# Substitutions in a helical minibinder against a bacterial phasin

The target was a bacterial phasin domain-containing protein, from a family known for coating intracellular polyester storage granules.

Target sequence: MSKNPFFENWMKSGSNNSAFPKLPSVPFGMKEIMESSRKSIQAYTEAQQIAAQSLQAIIQRQSEIMSQMVQDSSAVAREVMDEGTPEEKIARSAELIREAYEKTVNNCREVGDIASKSAREAMDVLNDRIATAFEEIKSTAEDAKEQKSKKSSGKKAA

Starting binder, 87 residues: SSEETARLIDEYEEAGEEAIEIGDDDDDDDAEEFRSFMSSTTRELRSLVRSDNSLVALVAAADEVIILQVMALIFLIKQLLKLLLRS

Predicted structure:
Amino acid sequence: MSKNPFFENWMKSGSNNSAFPKLPSVPFGMKEIMESSRKSIQAYTEAQQIAAQSLQAIIQRQSEIMSQMVQDSSAVAREVMDEGTPEEKIARSAELIREAYEKTVNNCREVGDIASKSAREAMDVLNDRIATAFEEIKSTAEDAKEQKSKKSSGKKAA
Amino acid sequence: SSEETARLIDEYEEAGEEAIEIGDDDDDDDAEEFRSFMSSTTRELRSLVRSDNSLVALVAAADEVIILQVMALIFLIKQLLKLLLRS
Repeated sequence: MSKNPFFENWMKSGSNNSAFPKLPSVPFGMKEIMESSRKSIQAYTEAQQIAAQSLQAIIQRQSEIMSQMVQDSSAVAREVMDEGTPEEKIARSAELIREAYEKTVNNCREVGDIASKSAREAMDVLNDRIATAFEEIKSTAEDAKEQKSKKSSGKKAA
Repeated sequence: SSEETARLIDEYEEAGEEAIEIGDDDDDDDAEEFRSFMSSTTRELRSLVRSDNSLVALVAAADEVIILQVMALIFLIKQLLKLLLRS
């Protein structure tokens, strides 16, 4: 699915020019609405970057876990094949299974913690931007009302 | 970057394939089942890395990885039991 090139061009225009060139014939509040939208897109991008970095961490950790499993599997096979009574082999195998279970629970918990923490951080960025965007829109609407009220007051002075 | 993440997925796939080779033969249904699950999970992770929605991809990837770890534990237990029966 392709990205929207209109929004990308708009984001580049705003980011590259701090001395914003005048927008001819822009309706009242349009500049403020465009800047609010640009900030919202930037917040979305930041949230996506937080999630993407954590995705990389999860995949790297899983690769390490699978490599460790290869090393551990050789040790398990040797332990099962060592001499001993059937009762001793069963007891040692039960201990190895318990250890593998505990490692698995801890590894699952670690992956869940990475995902949960990152999702919360990303959602906090989005929620903070939503609250700020709402205030910016209200402020723009109130400025428009004041402008209109000033014109109406001049006409009502009769 | 997405290029680094794709390389990490390749390393994960290689480690997983090495781990299931301990099951040892083509007629081992448990090893083939785990290998099939590994392949499906790898394809899903590649798709999630290429997704434009990284937050959804993160949650989905964590879920897939957790399921894979449980399946790997079950596979290990099955192989250990097979070794005990042979000895």

The site was helical, running along the target from roughly Ala47 to Val80 and from Lys89 to Leu126. It mixed nonpolar side chains, such as Ile59, Met66, Ile97 and Val111, with polar ones, such as Gln48, Gln62 and Ser63. The binder met it mainly with its first and third helices.

All structures and all changes in binding came from prediction, and none was measured. Each variant was built on the best design so far, the incumbent, and compared with it.

## L48M

Binder Leu48, in helix 2, only grazed target Leu55. Replacing it with methionine was predicted to impair binding, so the starting design remained the incumbent. Met48 made no persistent target contact, and binder Met38 lost its contact with target Met66. The more flexible side chain may have supported the binder's helices less well.

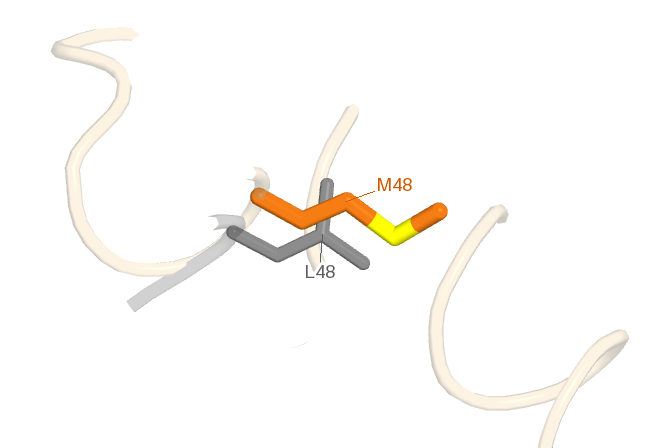
The L48M substitution, with no target residue near enough to draw; close-ups show old side chains in gray, new ones in orange and target residues in blue. Dashes in these pictures mark polar contacts in a single prediction; only those that persist from model to model count as bonds in the text.

## N53D

Binder Asn53 sat in the loop before helix 3, at the fringe of target Tyr44 and Gln48. With aspartate there, predicted affinity was essentially unchanged, and the substitution was not kept. Asp53 formed a hydrogen bond to target Gln48, while binder Met38 again left target Met66. The added bond brought no net benefit, perhaps because water competes for such partners.

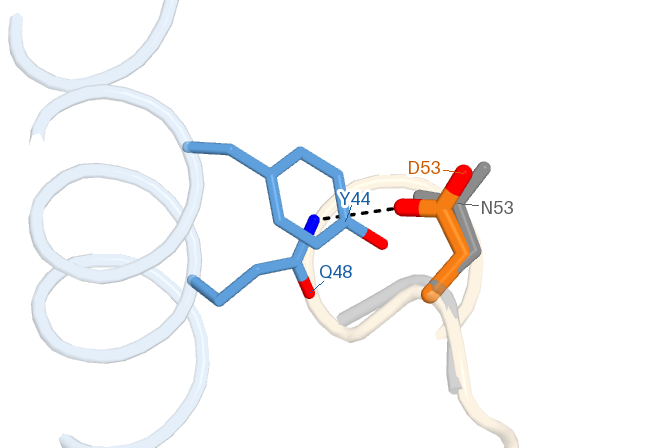
N53D beside target Tyr44 and Gln48.

## L55H/I77V

Both substitutions lay in binder helix 3, where Leu55 rested against target Ala119 and Met123, and Ile77 against target Ile97. The variant was inferior by the score and was discarded. It could not be placed on the target with confidence, leaving no new contacts to interpret. A polar histidine may have suited its nonpolar neighbors poorly, although the shorter valine could also have contributed.

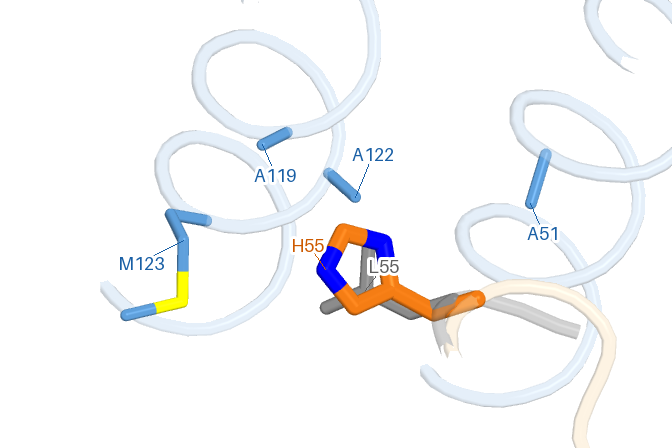
L55H with target Ala51, Ala119, Ala122 and Met123.

## V70I

Binder Val70, in helix 3, lay just within reach of target Thr104 and Cys108. Isoleucine left the modelled interface about as good as before, and the incumbent stood. The extra carbon produced no closer contact with either residue, and binder Met38 lost touch with target Met66.

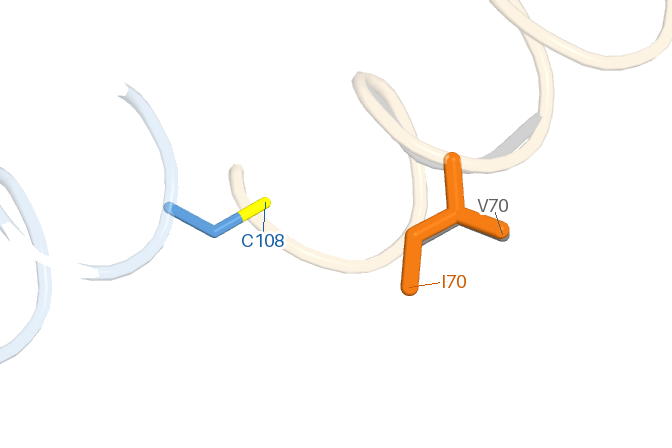
V70I next to target Cys108.

## T41S

Binder Thr41, in helix 2, had no lasting contact with the target. The change to serine was expected to enhance affinity, and this variant became the incumbent. Ser41 did not engage the target either, but binder Leu76 gained a contact with target Met69. Removing a methyl group may have let the helices settle differently, though the local contacts did not explain the gain.

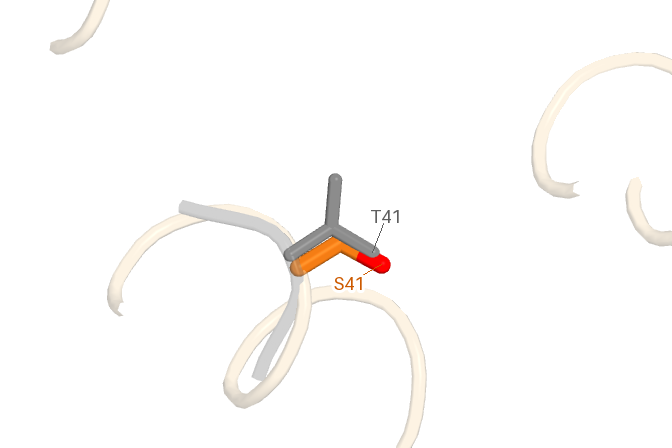
T41S, with no target residue close enough to be shown.

## Y12F/A62L

Binder Tyr12, in helix 1, lay against target Gln62, Ser63 and Met66, with a backbone-mediated hydrogen bond to Ser63. Binder Ala62, in helix 3, scarcely reached target Ile58, Val111 and Ala115. Predicted affinity increased greatly, and both substitutions were carried forward.

Phe12 kept the same three neighbors without the hydrogen bond, while Leu62 packed against target Val111 and Ala115. Binder Leu55 gained a backbone hydrogen bond to target Gln48, although binder Thr5 and Ser54 each lost a hydrogen bond. Leucine plausibly filled nonpolar space that alanine had left open, and phenylalanine may have avoided the cost of burying a hydroxyl. Their contributions could not be separated.

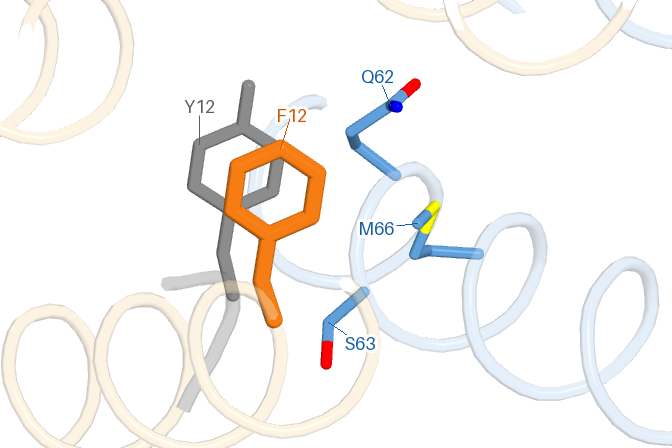
Y12F against target Gln62, Ser63 and Met66.

## L83F

Near the end of binder helix 3, Leu83 touched target Ala77. The modelled interface deteriorated with phenylalanine, so leucine stayed. The ring reached target Val80 and Met81 as well as Ala77, but farther back along the helix, binder Leu62 and Val65 both lost target Val111. Extra bulk at the tip may have levered the helix away from more valuable contacts.

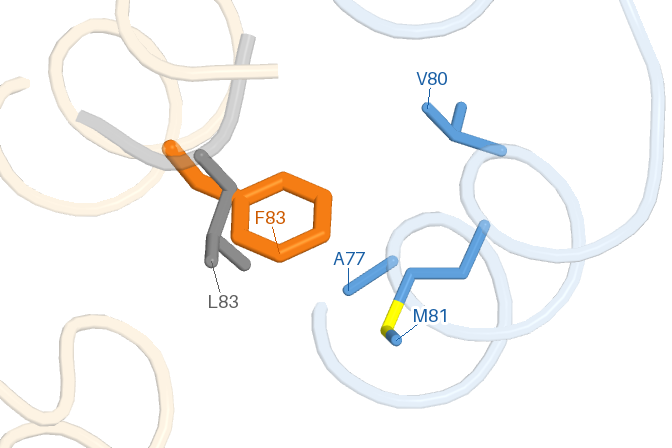
L83F with target Ala77, Val80 and Met81.

## L8F/L58E/L80M

Binder Leu8, in helix 1, contacted target Gln60 and Ser63. In helix 3, Leu58 met target Ala51, Ser54 and Leu55, while Leu80 met target Val76, Val80 and Ile97. The variant was comparable to the incumbent by the score and was not adopted.

Phe8 lay against target Ile59 and Gln60, and Met80 added target Ser93 to the existing contacts. Glu58 gave up target Leu55 but hydrogen-bonded to target Ser54 and Ser118. These hydroxyls may have compensated for bringing a charge into the interface.

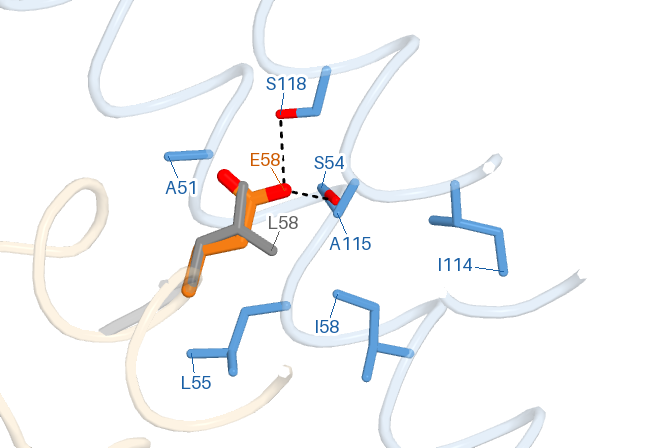
L58E among target Ala51, Ser54, Leu55, Ile58, Ile114, Ala115 and Ser118.

## A15E/L58V/L68I

Binder Ala15, in helix 1, touched target Met66. Binder Leu58 lay against target Ala51, Ser54 and Leu55, and binder Leu68 brushed target Gln62. Together the substitutions were predicted to have little effect on binding, and none was kept.

Glu15 extended to target Ser67, the shorter Val58 lost target Ser54, and Ile68 remained peripheral. Small gains and losses may have cancelled. Position 58 had now accommodated both a charged and a smaller residue.

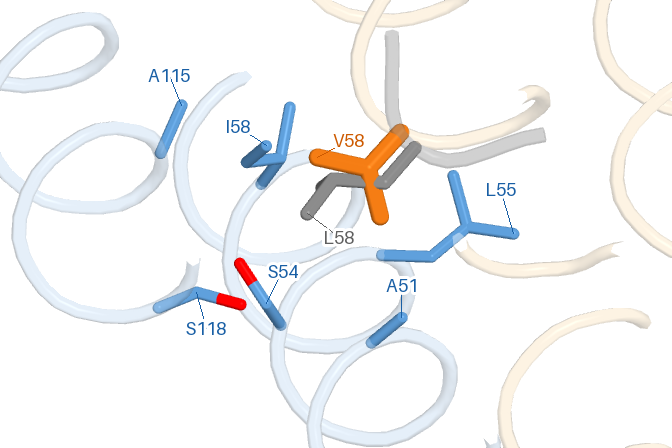
L58V with target Ala51, Ser54, Leu55, Ile58, Ala115 and Ser118.

## L8Q

Binder Leu8 contacted target Gln60 and Ser63, with a hydrogen bond to the latter involving the backbone. Glutamine barely altered predicted affinity, leaving the incumbent in place. Gln8 kept the Gln60 contact and the hydrogen bond. Because these target neighbors were polar, a hydrophobic side chain was probably not essential here.

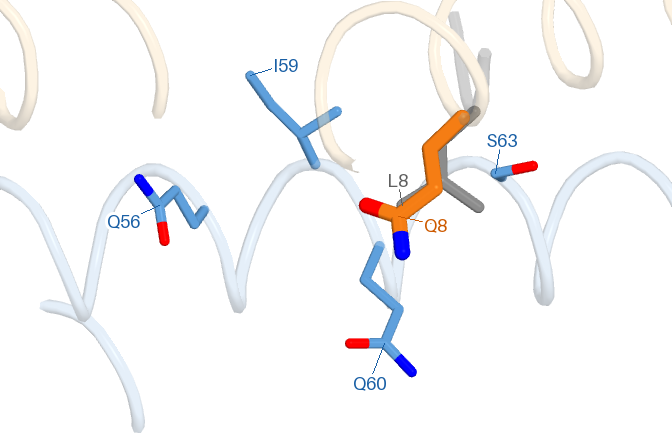
L8Q near target Gln56, Ile59, Gln60 and Ser63.

## I22V/L62Y

Binder Ile22, in helix 1, rested on target Ser73, and binder Leu62 on target Val111 and Ala115. This pair was expected to reduce affinity and was rejected. Val22 retained its contact, while Tyr62 kept both partners and added target Gly112. A rigid ring with a hydroxyl may have fitted this nonpolar patch less well than leucine, but the loss could not be assigned to one substitution.

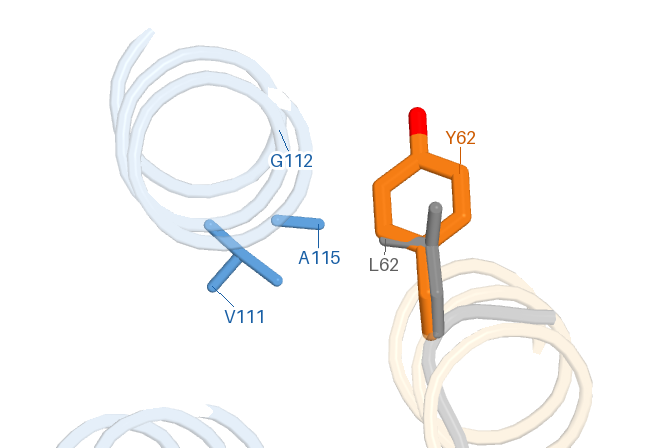
L62Y against target Val111, Gly112 and Ala115.

## E11G/L68A/Q69F

Binder Glu11 and Leu68 made only glancing contact with target Ser63 and Gln62, respectively. Binder Gln69, in mid-helix 3, lay among target Gln62, Ile65, Asn107 and Cys108, hydrogen-bonding to Gln62 and the Cys108 backbone. The modelled interface deteriorated sharply, and the incumbent was retained.

Phe69 made neither hydrogen bond and touched only target Gln62 and Ile65. Gly11 remained marginal, and Ala68 had no stable target contact. The binder shifted, with helix 1 losing contacts to target Ile59 and Ser73. Losing an amide that bridged two target helices was a likely cause, though glycine could also have weakened helix 1.

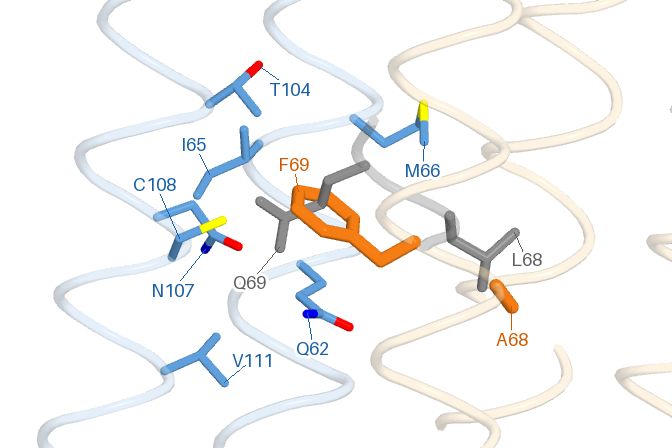
Q69F and L68A with target Gln62, Ile65, Met66, Thr104, Asn107, Cys108 and Val111.

## L55K/L80M

Binder Leu55 now contacted target Gln48 and Ala51, with a backbone hydrogen bond to Gln48. Binder Leu80 touched target Val76, Val80 and Ile97. The variant was far inferior by the score and was dropped, and no reliable binding arrangement emerged.

L80M had already appeared in a neutral variant, so suspicion fell on the lysine. Both polar replacements at position 55 had coincided with an uncertain placement, suggesting a need for a nonpolar side chain.

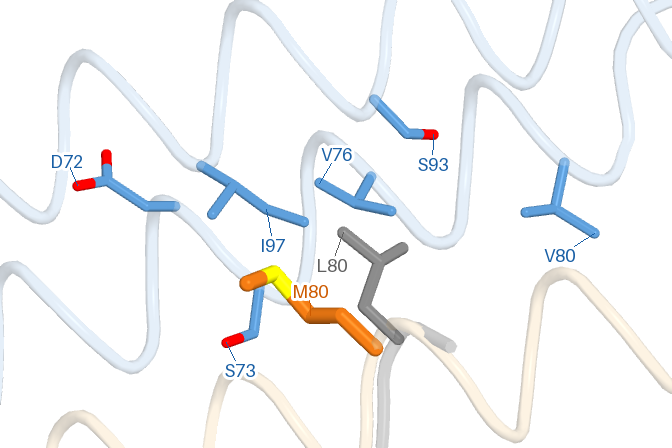
L80M with target Asp72, Ser73, Val76, Val80, Ser93 and Ile97.

## V49K/L58F

Binder Val49, in helix 2, skirted target Leu55 and Ile59, close to where binder Leu58 met target Ala51, Ser54 and Leu55. The substitutions were predicted to impair binding severely and were not kept. The binder's position on the target became uncertain. Phenylalanine may have been too bulky where glutamate and valine had fitted, or lysine may have put a charge beside nonpolar residues without a partner.

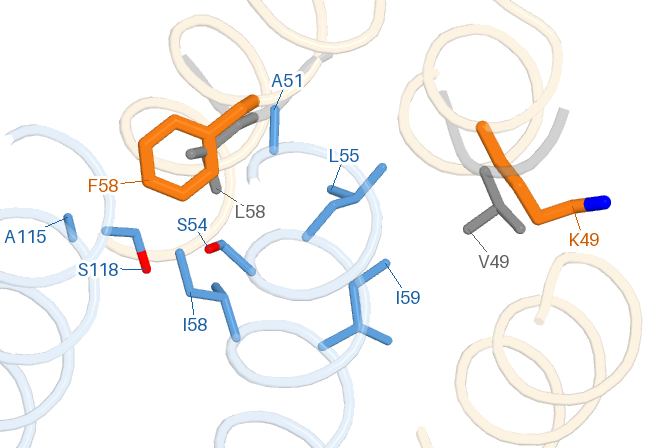
L58F and V49K with target Ala51, Ser54, Leu55, Ile58, Ile59, Ala115 and Ser118.

## L8Y/A15I/L73F

In binder helix 1, Leu8 touched target Gln60 and Ser63, and Ala15 touched target Met66. In helix 3, Leu73 lay against target Met69, Ala100, Tyr101 and Thr104. The modelled interface improved, and all three substitutions entered the incumbent.

Ile15 spanned target Met66, Ser67 and Val70. Tyr8 kept its neighbors but not the hydrogen bond to Ser63, which instead bonded to binder Glu11. Phe73 retained all of the leucine's partners except Met69. Broader nonpolar coverage by Ile15 was a plausible source of the gain, but no variant isolated it.

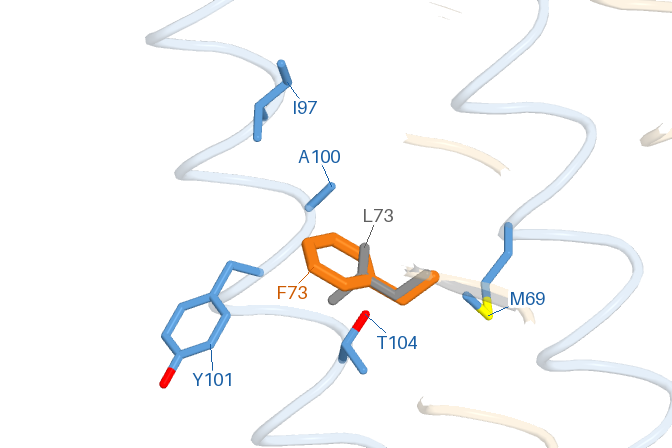
L73F with target Met69, Ile97, Ala100, Tyr101 and Thr104.

## F12Y/L68F/I77V

Binder Phe12 contacted target Gln62 and Ser63, while binder Leu68 and Ile77 touched target Met66 and Ile97, respectively. Predicted affinity decreased steeply, and the incumbent stood.

Tyr12 held only Gln62, whereas Phe68 and Val77 kept their partners. Binder Glu11 lost its hydrogen bond, and binder Gln69 lost target Ile65. The result was consistent with the earlier gain when the hydroxyl at position 12 was removed, although crowding by Phe68 was also possible.

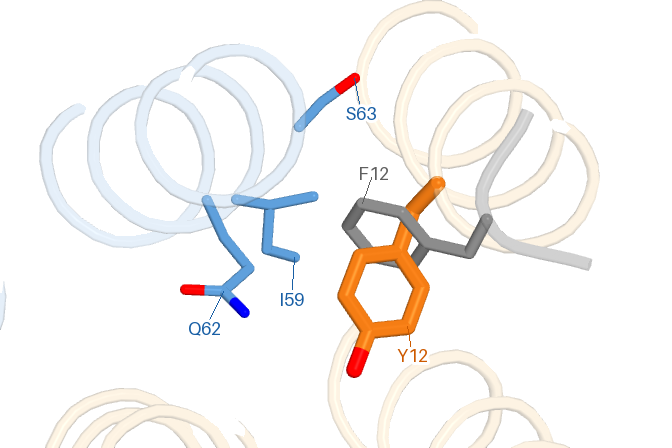
F12Y beside target Ile59, Gln62 and Ser63.

## S2E/V65L/I77V

Binder Ser2, at the start of helix 1, grazed target Gln56. In helix 3, Val65 sat against target Ile58, Gln62 and Val111, and Ile77 against target Ile97. The variant was expected to leave affinity about the same and was not adopted.

Glu2 stayed peripheral, Leu65 traded target Val111 for Ile59, and Val77 kept its contact. The tolerance of I77V here suggested that the accompanying substitutions had mattered more in the two earlier variants containing it.

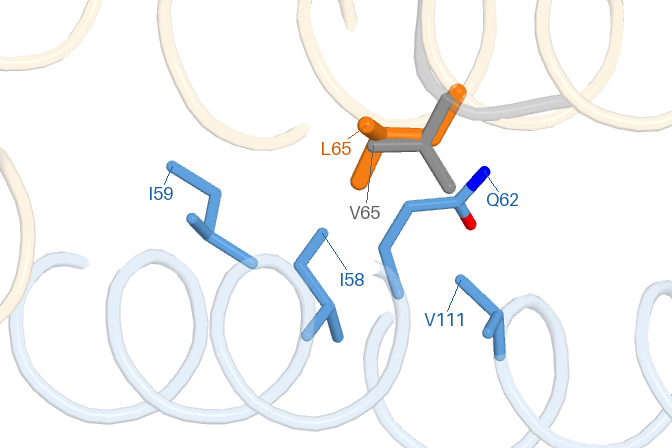
V65L with target Ile58, Ile59, Gln62 and Val111.

## The final design

The best design was the L8Y/A15I/L73F variant, which also carried T41S and Y12F/A62L. It was far superior to the start by the score, and its interface was predicted with confidence.

Final sequence: SSEETARYIDEFEEIGEEAIEIGDDDDDDDAEEFRSFMSSSTRELRSLVRSDNSLVALVAALDEVIILQVMAFIFLIKQLLKLLLRS

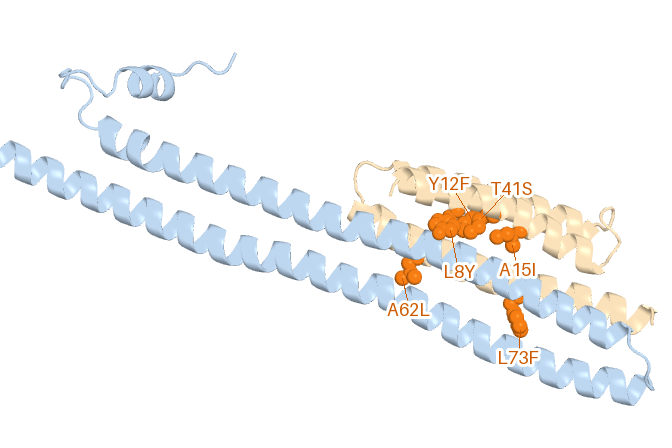
The final complex, with the target in pale blue, the binder in pale orange and side chains that differ from the start as orange spheres.

## What the target wanted

The predictions favored a largely nonpolar helix 3 with a polar anchor in its middle. Binder Gln69 supplied that anchor, bonding to target Gln62 and the Cys108 backbone. Around it, the favored design placed Leu55 by target Gln48 and Ala51, Leu62 on target Val111 and Ala115, and Phe73 against target Ala100, Tyr101 and Thr104. Medium aliphatic residues served at binder positions 65 and 77.

In helix 1, the predictions favored phenylalanine at position 12, against target Gln62 and Ser63, and isoleucine at 15, across target Met66 and Val70. Serine was preferred to threonine at binder position 41, away from the target. Binder position 8 accepted varied chemistry, and 58 tolerated valine or glutamate.

The clearest single changes to avoid were phenylalanine at binder position 83 and methionine at 48. Combined substitutions also argued, less directly, against polar residues at 55, lysine at 49, tyrosine at 12 or 62, and phenylalanine at 58, 68 or 69. An added contact or hydrogen bond was not by itself enough to raise predicted affinity.